# An antibody Fv against the helical face of fumarase D

A leucine at the end of a helix, just before a glycine-led loop, marked this site on fumarase D from Enterobacteriaceae. Charged residues ran along the same helix, and further hydrophobic side chains lay nearby. A structure prediction model produced every structure and binding outcome described here, and none was measured.

Target sequence: MTNKAKQDEELYQEMCRVVGKVVLEMRDLGQEPKHVVIAGLLRTSLANKNIKRSELTTQAMERVVKALAPTQ

Starting Fv: VH: QVQLVQSGAEVKKPGASVKVSCKASGYTFGDFALSWVRQAPGQGIEWMGWILPFFGLTNYAQKVQGRVTMTTDRSTSTAYMDLRSLRSDDTAVYYCARSGSSKRKIRNKNLGDEVWGQGTTVTVSS VL: DVVMTQSPLSLPVTLGQPASISCRSSQSPDKSDGNTNFNWFQQRPGQSPRRLIYKGSDRESGVPDRFSGSGSGTDFTLKISRVEAEDVGFYYCMQYYDLHYTFGGGTKVEIK

Folding the sequences together gives this model.
């Protein structure tokens, strides 16, 4: 497995963790985890420059937003 | 045993800020959502917001939007509620609460119960 | 913008008799898996609140079967079939709509 392939797999696994955590946490609150709502919550968090997160997590969150709620 | 232990009582003047902490134990902090509510003396319960702690995703009640910030520190399993520009009508007992989820999270049954902190009294007076 | 109105505000009851608390909302609660996101909470004197009823009619673990929730649309009811001394305290409805939770103003239950 190449270094590029390992990085791609790591990013995909982080994307799954983002989606999984948000879905389960929303369900625990009794909220419907609609894909546009998840994308909106992630966009708001990404826009907050005071939140520190790894580059991997930031990229994963950005990719999840694109995958769940294409613009317009 | 799942517990939420909140910081102690605070006395503040109008215009100041308060930061209430909520330390979690007995479960994996990032697996469960947290809500903040408050209760003014002799009054009912008012929802302030929730946080999805693993990634820090928040949603705030309209009445406190712009004055409240909810954060987490996963390394210490602690949630924080910071309320700014305090007014006398912010005098209340503030509670954190962890959601219940026994049916959606297949874990120890005791871990699935809803859990409340003991409350933190914040008094805002001139 | 959701307004939740509970009635009565104060409910003196005789021990062993039924009690009924109503909650009317200005907005129908959101649904999740076809279940209305409507809840009832109890707060005994000096204690933190606890949830009694969720999804409109489901009892939380450890809640006695004398408590029941019913209703639909904008009108919901909590009933206690036989009031016991331990049931003294405040009761609050709460609903979820458009990402926000709203509590009712509360009903004080006391033994007369």
């Amino acid at each position: 497995m190449t270094n590029k392939a390992k990085q791609d797999e790591e990013l995909y696994q982080e994307m799954c963790r983002v989606v999984g955590k948000v879905v389960l946490e929303m369900r625990d609150l009794g909220q419907e985890p609609k894909h546009v709502v998840i994308a909106g919550l992630l966009r708001t968090s990404l826009a907050n420059k005071n939140i520190k997160r790894s580059e991997l997590t930031t990229q994963a969150m950005e990719r999840v937003v694109k995958a769940l709620a294409p613009t317009q | 045993q799942v517990q939420l232990v909140q910081s102690g009582a605070e006395v503040k003047k109008p215009g100041a800020s308060v930061k209430v902490s909520c330390k979690a134990s007995g479960y994996t902090f990032g697996d469960f959502a947290l809500s903040w509510v408050r209760q003014a003396p002799g009054q009912g319960i008012e929802w302030m917001g929730w946080i999805l702690p693993f990634f820090g995703l928040t949603n705030y009640a309209q009445k406190v939007q712009g004055r409240v910030t909810m954060t987490t520190d996963r390394s210490t399993s602690t949630a924080y509620m910071d309320l700014r520009s305090l007014r006398s009508d912010d005098t209340a007992v503030y509670y954190c609460a962890r959601s219940g989820s026994s049916k959606r999270k297949i874990r120890n049954k005791n871990l699935g119960d809803e859990v409340w902190g003991q409350g933190t009294t914040v008094t805002v007076s001139s | 913008d959701v307004v939740m109105t509970q009635s009565p505000l104060s409910l003196p009851v005789t021990l062993g008799q039924p009690a009924s608390i109503s909650c009317r909302s200005s907005q129908s609660p959101d649904k999740s898996d076809g279940n209305t996101n409507f809840n009832w909470f109890q707060q005994r004197p000096g204690q933190s609140p606890r949830r009694l009823i969720y999804k409109g009619s489901d009892r939380e673990s450890g809640v006695p079967d004398r408590f029941s929730g019913s209703g639909s649309g904008t009108d919901f009811t909590l009933k206690i079939s036989r009031v016991e001394a331990e049931d003294v305290g405040f009761y609050y409805c709460m609903q979820y709509y458009d990402l926000h939770y709203t509590f009712g103003g509360g009903t004080k239950v006391e033994i007369k």

Binder residues are marked HC (heavy chain) or LC (light chain), numbered sequentially along each chain. Unmarked residues belong to the target.

At the start, HC A33, HC W50 and LC Y101 surrounded that leucine, L29. HC F54, HC F55 and HC L57 of CDR-H2 lay across the helices, while salt bridges joined HC D31 to K21, HC R104 to D28 and LC D33 to R27. Each trial was built on and compared with the baseline, the best design so far.

## The tip of CDR-H2

Trial 1, HC F54P, had a strongly negative predicted effect. The phenylalanine had rested against R17 and K21, whose long aliphatic stems suit a flat ring. Proline reached only K21, and hydrogen bonds to D28 and E32 disappeared elsewhere. Its constrained backbone may have compounded the loss of the ring.

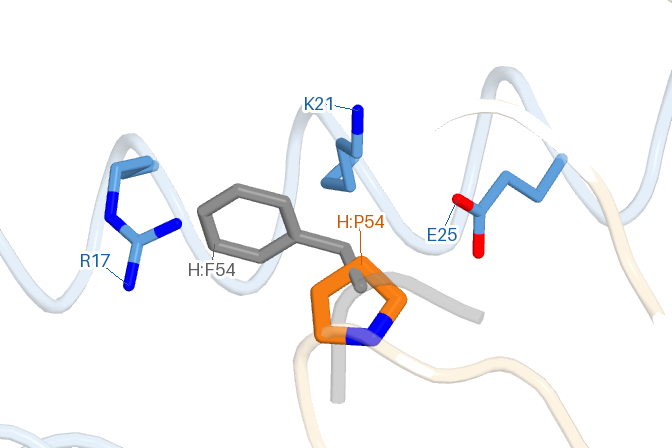
HC F54P beside R17, K21 and E25, with the old side chain gray, the new one orange and target residues blue. Each close-up shows one of several predicted models, with close polar atoms joined by dashes; the text counts only contacts that most of the models share.

For HC F55K in trial 2, the predicted effect was also strongly negative. The ring had covered R17, V18, K21 and T57, whereas lysine lay against R53 in a shifted pose that lacked the HC D31 salt bridge. A positive charge probably suited this partly hydrophobic, partly basic surface poorly.

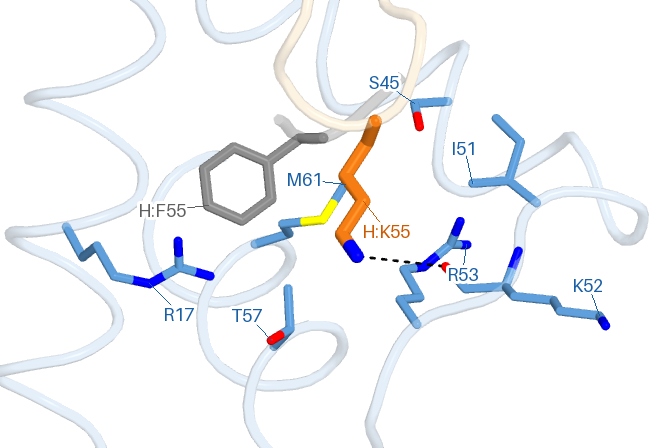
HC F55K with target residues including R17, R53, T57 and M61.

## CDR-H3, CDR-L3 and the helix end

Trial 3 introduced HC K109S, with a positive predicted effect, and became the baseline. Neither side chain held a steady contact with the target. Elsewhere, HC F55 gained M61, LC Y96 gained G30 and LC L99 gained Q31, while HC S99 eased off D28. The benefit was presumably indirect, perhaps through the shape of CDR-H3.

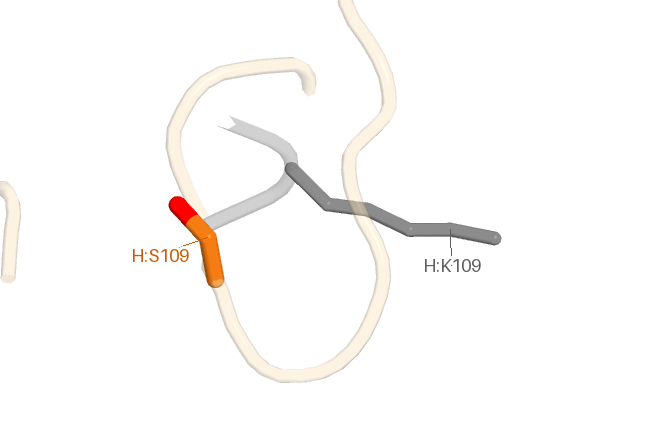
HC K109S, with the old binder superimposed on the new pose and no target residue close enough to draw.

HC S101R, in trial 4, was neutral in the prediction. Arginine turned a glancing contact with D28 into a salt bridge, but the cost of desolvating and ordering it may have offset the gain. The serine stayed.

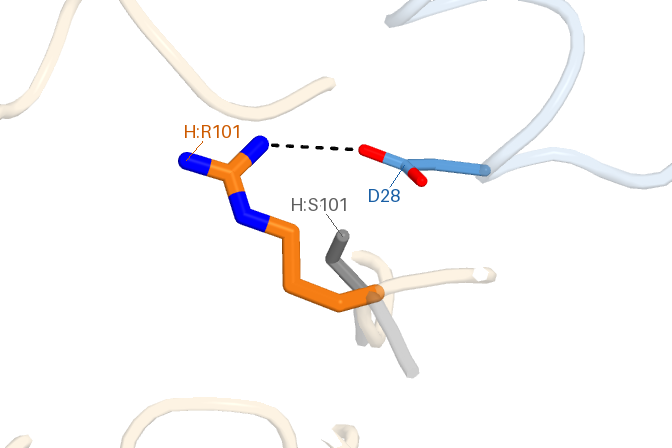
HC S101R beside target D28.

The predicted effect of HC S99F in trial 5 was negligible, leaving the baseline unchanged. Serine had only grazed D28, and the larger ring found no steady partner on the target.

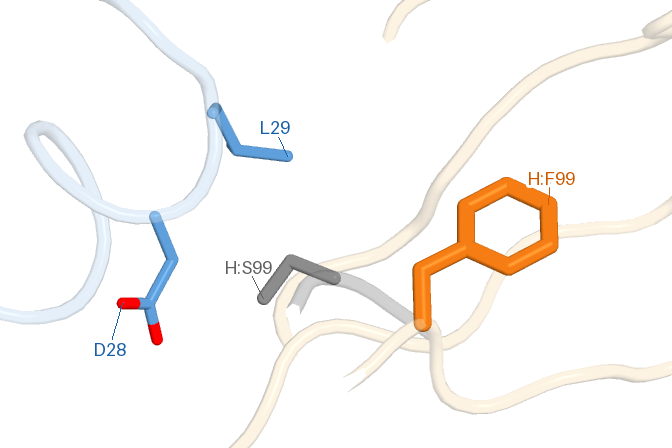
HC S99F near target D28 and L29.

Trial 6 combined HC S99F with LC Y96L; the predicted effect was positive, and both were kept. HC F99 still had no steady target contact. LC L96 exchanged the tyrosine's contacts with G30 and Q31 for one with L29, while HC A33 loosened from L29 and LC N37 lost its hydrogen bond to G30. Since HC S99F alone had been neutral, the leucine-to-leucine packing was the likelier source of the gain, though it may have depended on HC F99.

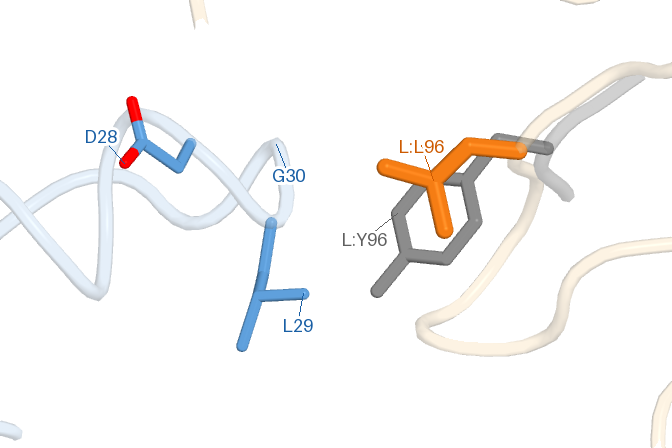
LC Y96L near D28, L29 and G30, with the old binder superimposed on the new pose.

## CDR-H2 and the charged rim

In trial 7, HC G56K gave a negative predicted effect. Glycine had sat at the fringe of N48 and I51. Lysine packed against I51, but the pose moved, separating HC G30 from K21 and HC L52 from L29. The turn may have needed glycine's small size or backbone freedom.

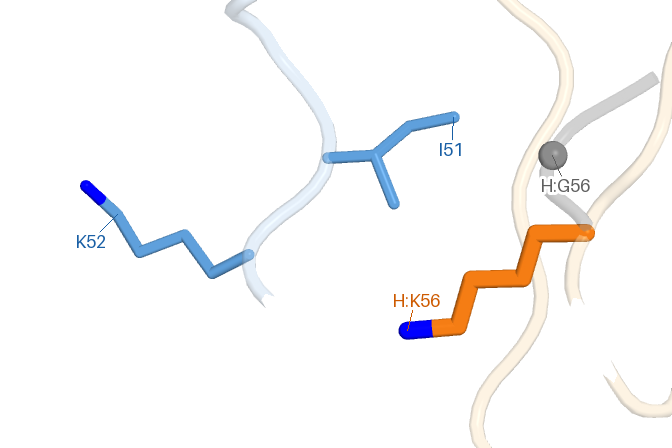
HC G56K beside target I51 and K52.

Trial 8 paired HC F54I with HC R104F, and the predicted effect was strongly negative. Isoleucine kept K21 but gave up R17 and T57. HC F104 merely brushed R27, where arginine had packed against L24 and formed a salt bridge with D28. The pose also shifted, and the damage could not be assigned to either mutation alone.

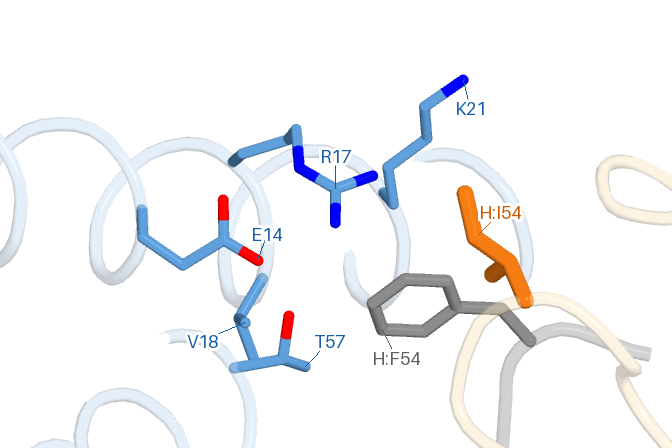
HC F54I among target E14, R17, V18, K21 and T57.

HC A33G and LC D33R, together in trial 9, had a negative predicted effect. Glycine removed a marginal contact with L29, and the light-chain mutation replaced the salt bridge to R27 with two arginines side by side. Repulsion was a plausible cause, although neither mutation was tested separately.

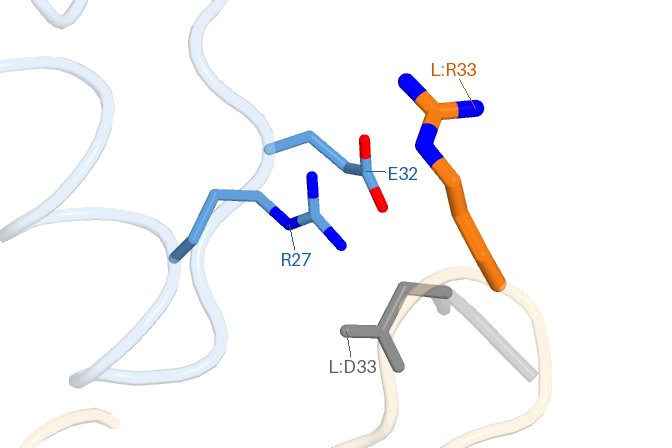
LC D33R beside target R27 and E32.

## The surroundings of L29 and G30

Trial 10, LC Y101S, was predicted to be neutral and was not kept. By then the tyrosine only skimmed D28 and L29, so there was probably little to lose. Serine made no steady contact, while HC A33 returned to L29 and LC K31 reached G30 and E32.

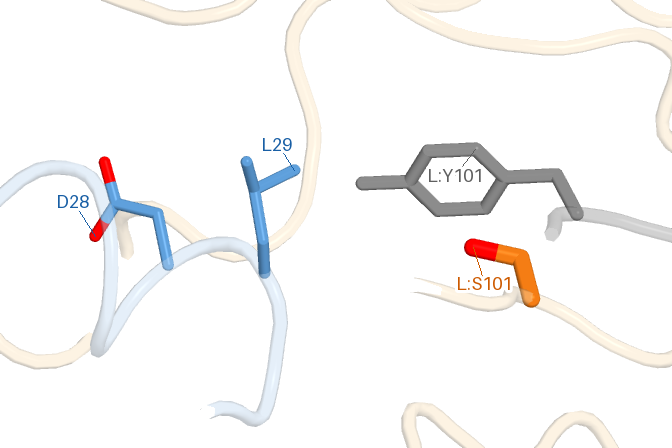
LC Y101S near target D28 and L29.

With HC R104G and LC L96Y in trial 11, the predicted effect was negative. Glycine lost both the packing against L24 and the salt bridge to D28, while the restored tyrosine touched L29 and G30. Either the missing arginine or the reversal of the earlier leucine mutation could have been responsible.

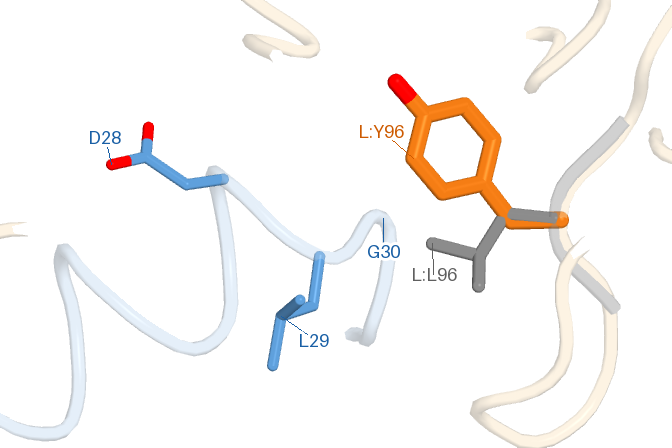
LC L96Y near D28, L29 and G30, with the old binder superimposed on the new pose.

LC S32G made no appreciable predicted difference in trial 12 and was set aside. It removed only a faint contact with G30, suggesting that the serine contributed little in this pose.

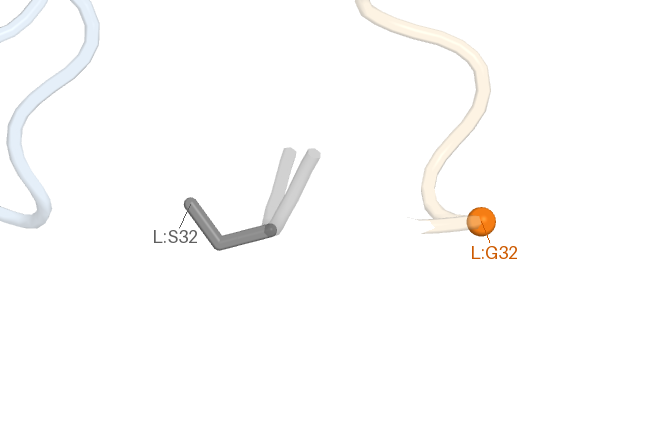
LC S32G, with the old binder overlaid on the new pose and no target residue near enough to show.

Trial 13 tested HC W50F, whose predicted effect was negative. The smaller ring still lay against L29, as tryptophan had, and HC F55 lost M61. These modest changes did not clearly explain the result.

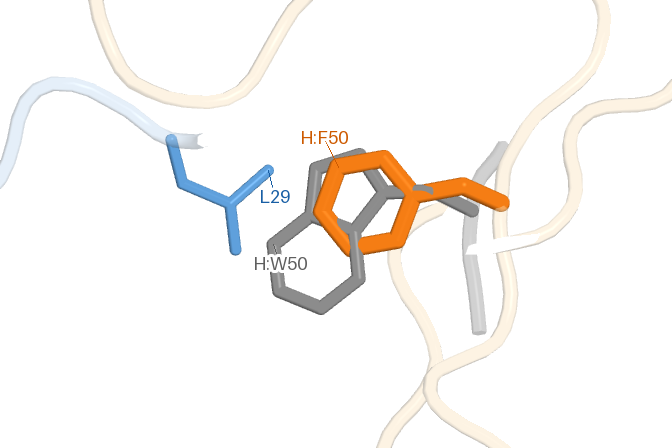
HC W50F beside target L29.

For HC W50Y in trial 14, the predicted effect was neutral, and tryptophan stayed. Tyrosine also met L29, and LC K31 picked up G30. Because all three rings reached L29, the extra reach or polar group that tryptophan and tyrosine have over phenylalanine may have mattered.

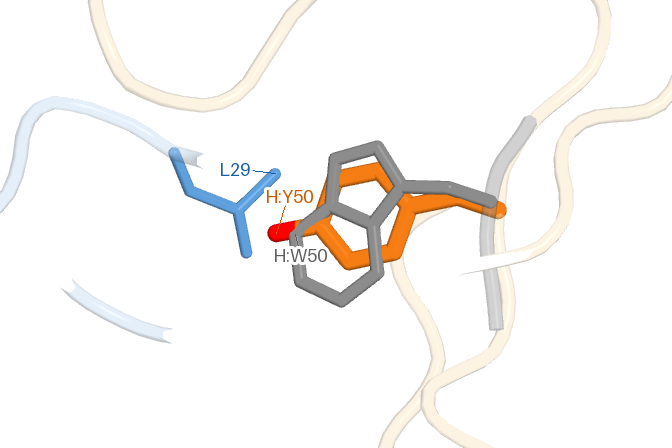
HC W50Y beside target L29.

## CDR-H2 between the helices

Trial 15, HC F55D, had a strongly negative predicted effect. In the baseline, the ring nestled among K21, V22, E25, L42, S45 and M61, with a backbone hydrogen bond to S45. Aspartate yielded no reliable model of the complex, so its contacts could not be read. A small acid was probably a poor match for hydrophobic side chains bordered by E25.

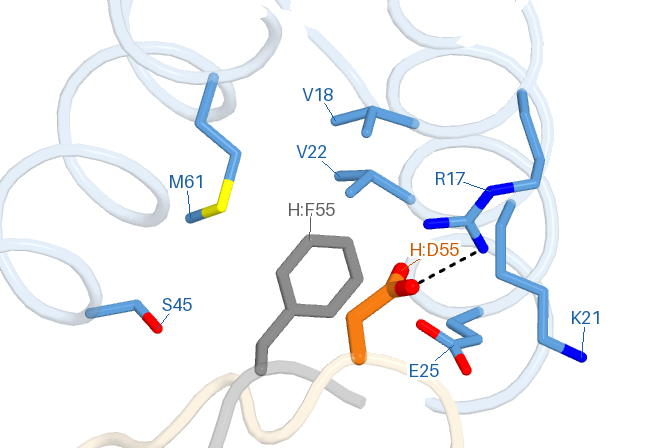
HC F55D with target residues including K21, V22, E25, S45 and M61.

HC F55Y, in trial 16, left the prediction essentially unchanged and was not adopted. In a shifted pose, tyrosine covered R17, V18, K21 and T57, much as the starting phenylalanine had, and formed a hydrogen bond with E14. Set against lysine and aspartate, this suggested that an aromatic ring mattered more than its exact seat.

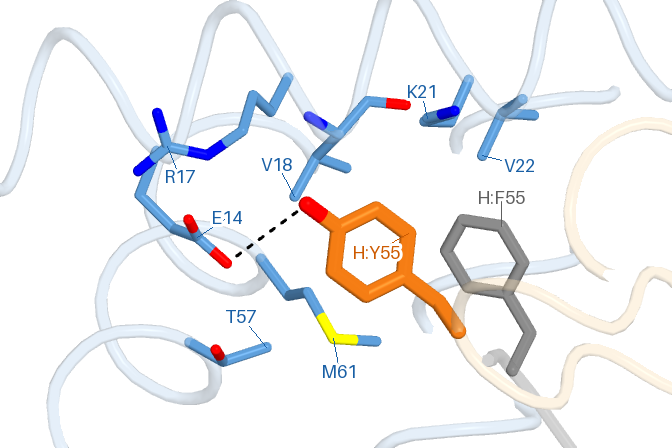
HC F55Y with target residues including E14, R17, V18, K21 and T57.

In trial 17, the predicted effect of HC L57V was positive, and the mutation was kept. Valine touched the same L41, T44 and S45 as leucine, while HC F55 gained L41 and HC L52 lost E25. The shorter, beta-branched side chain may have let the nearby ring settle more closely.

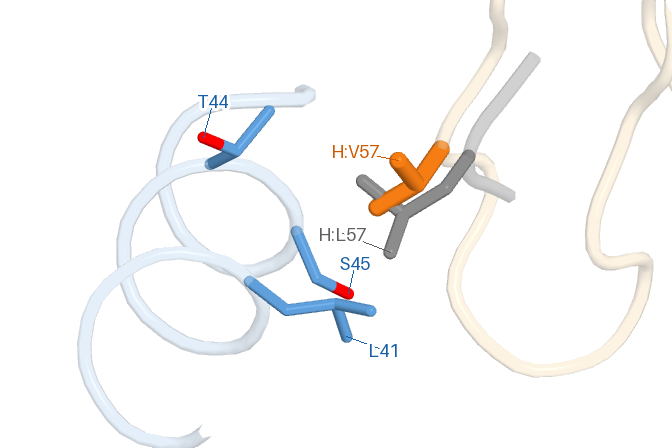
HC L57V against target L41, T44 and S45.

## What the site asked of a binder

The best design carried HC L57V, HC S99F, HC K109S and LC Y96L. Their combined predicted effect relative to the start was strongly positive, and the interface was modelled with confidence.

Final Fv: VH: QVQLVQSGAEVKKPGASVKVSCKASGYTFGDFALSWVRQAPGQGIEWMGWILPFFGVTNYAQKVQGRVTMTTDRSTSTAYMDLRSLRSDDTAVYYCARFGSSKRKIRNSNLGDEVWGQGTTVTVSS VL: DVVMTQSPLSLPVTLGQPASISCRSSQSPDKSDGNTNFNWFQQRPGQSPRRLIYKGSDRESGVPDRFSGSGSGTDFTLKISRVEAEDVGFYYCMQLYDLHYTFGGGTKVEIK

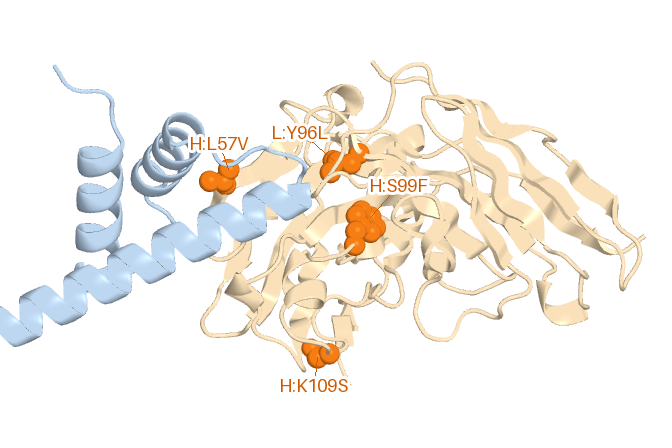
The whole final complex, with the target pale blue, the binder pale orange and side chains that differ from the start as orange spheres.

The predictions favored an interface built on a hydrophobic CDR-H2: phenylalanine at HC 54 against R17 and K21, phenylalanine or tyrosine at HC 55, glycine at HC 56, and a compact valine at HC 57 against L41. Around L29, they favored tryptophan or tyrosine at HC 50 and leucine at LC 96, alongside the unchanged HC L52. Away from the contacts, serine was preferred to lysine at HC 109.

At the rim, the favored design paired HC D31 with K21, LC D33 with R27 and HC S101 with D28. Both designs lacking HC R104 fared worse, but each carried another mutation, and that arginine was not among the final contacts, so its role remained uncertain.

The predictions argued against proline at HC 54, a charge of either sign at HC 55, lysine at HC 56, phenylalanine at HC 50 and, less certainly, a positive charge facing R27.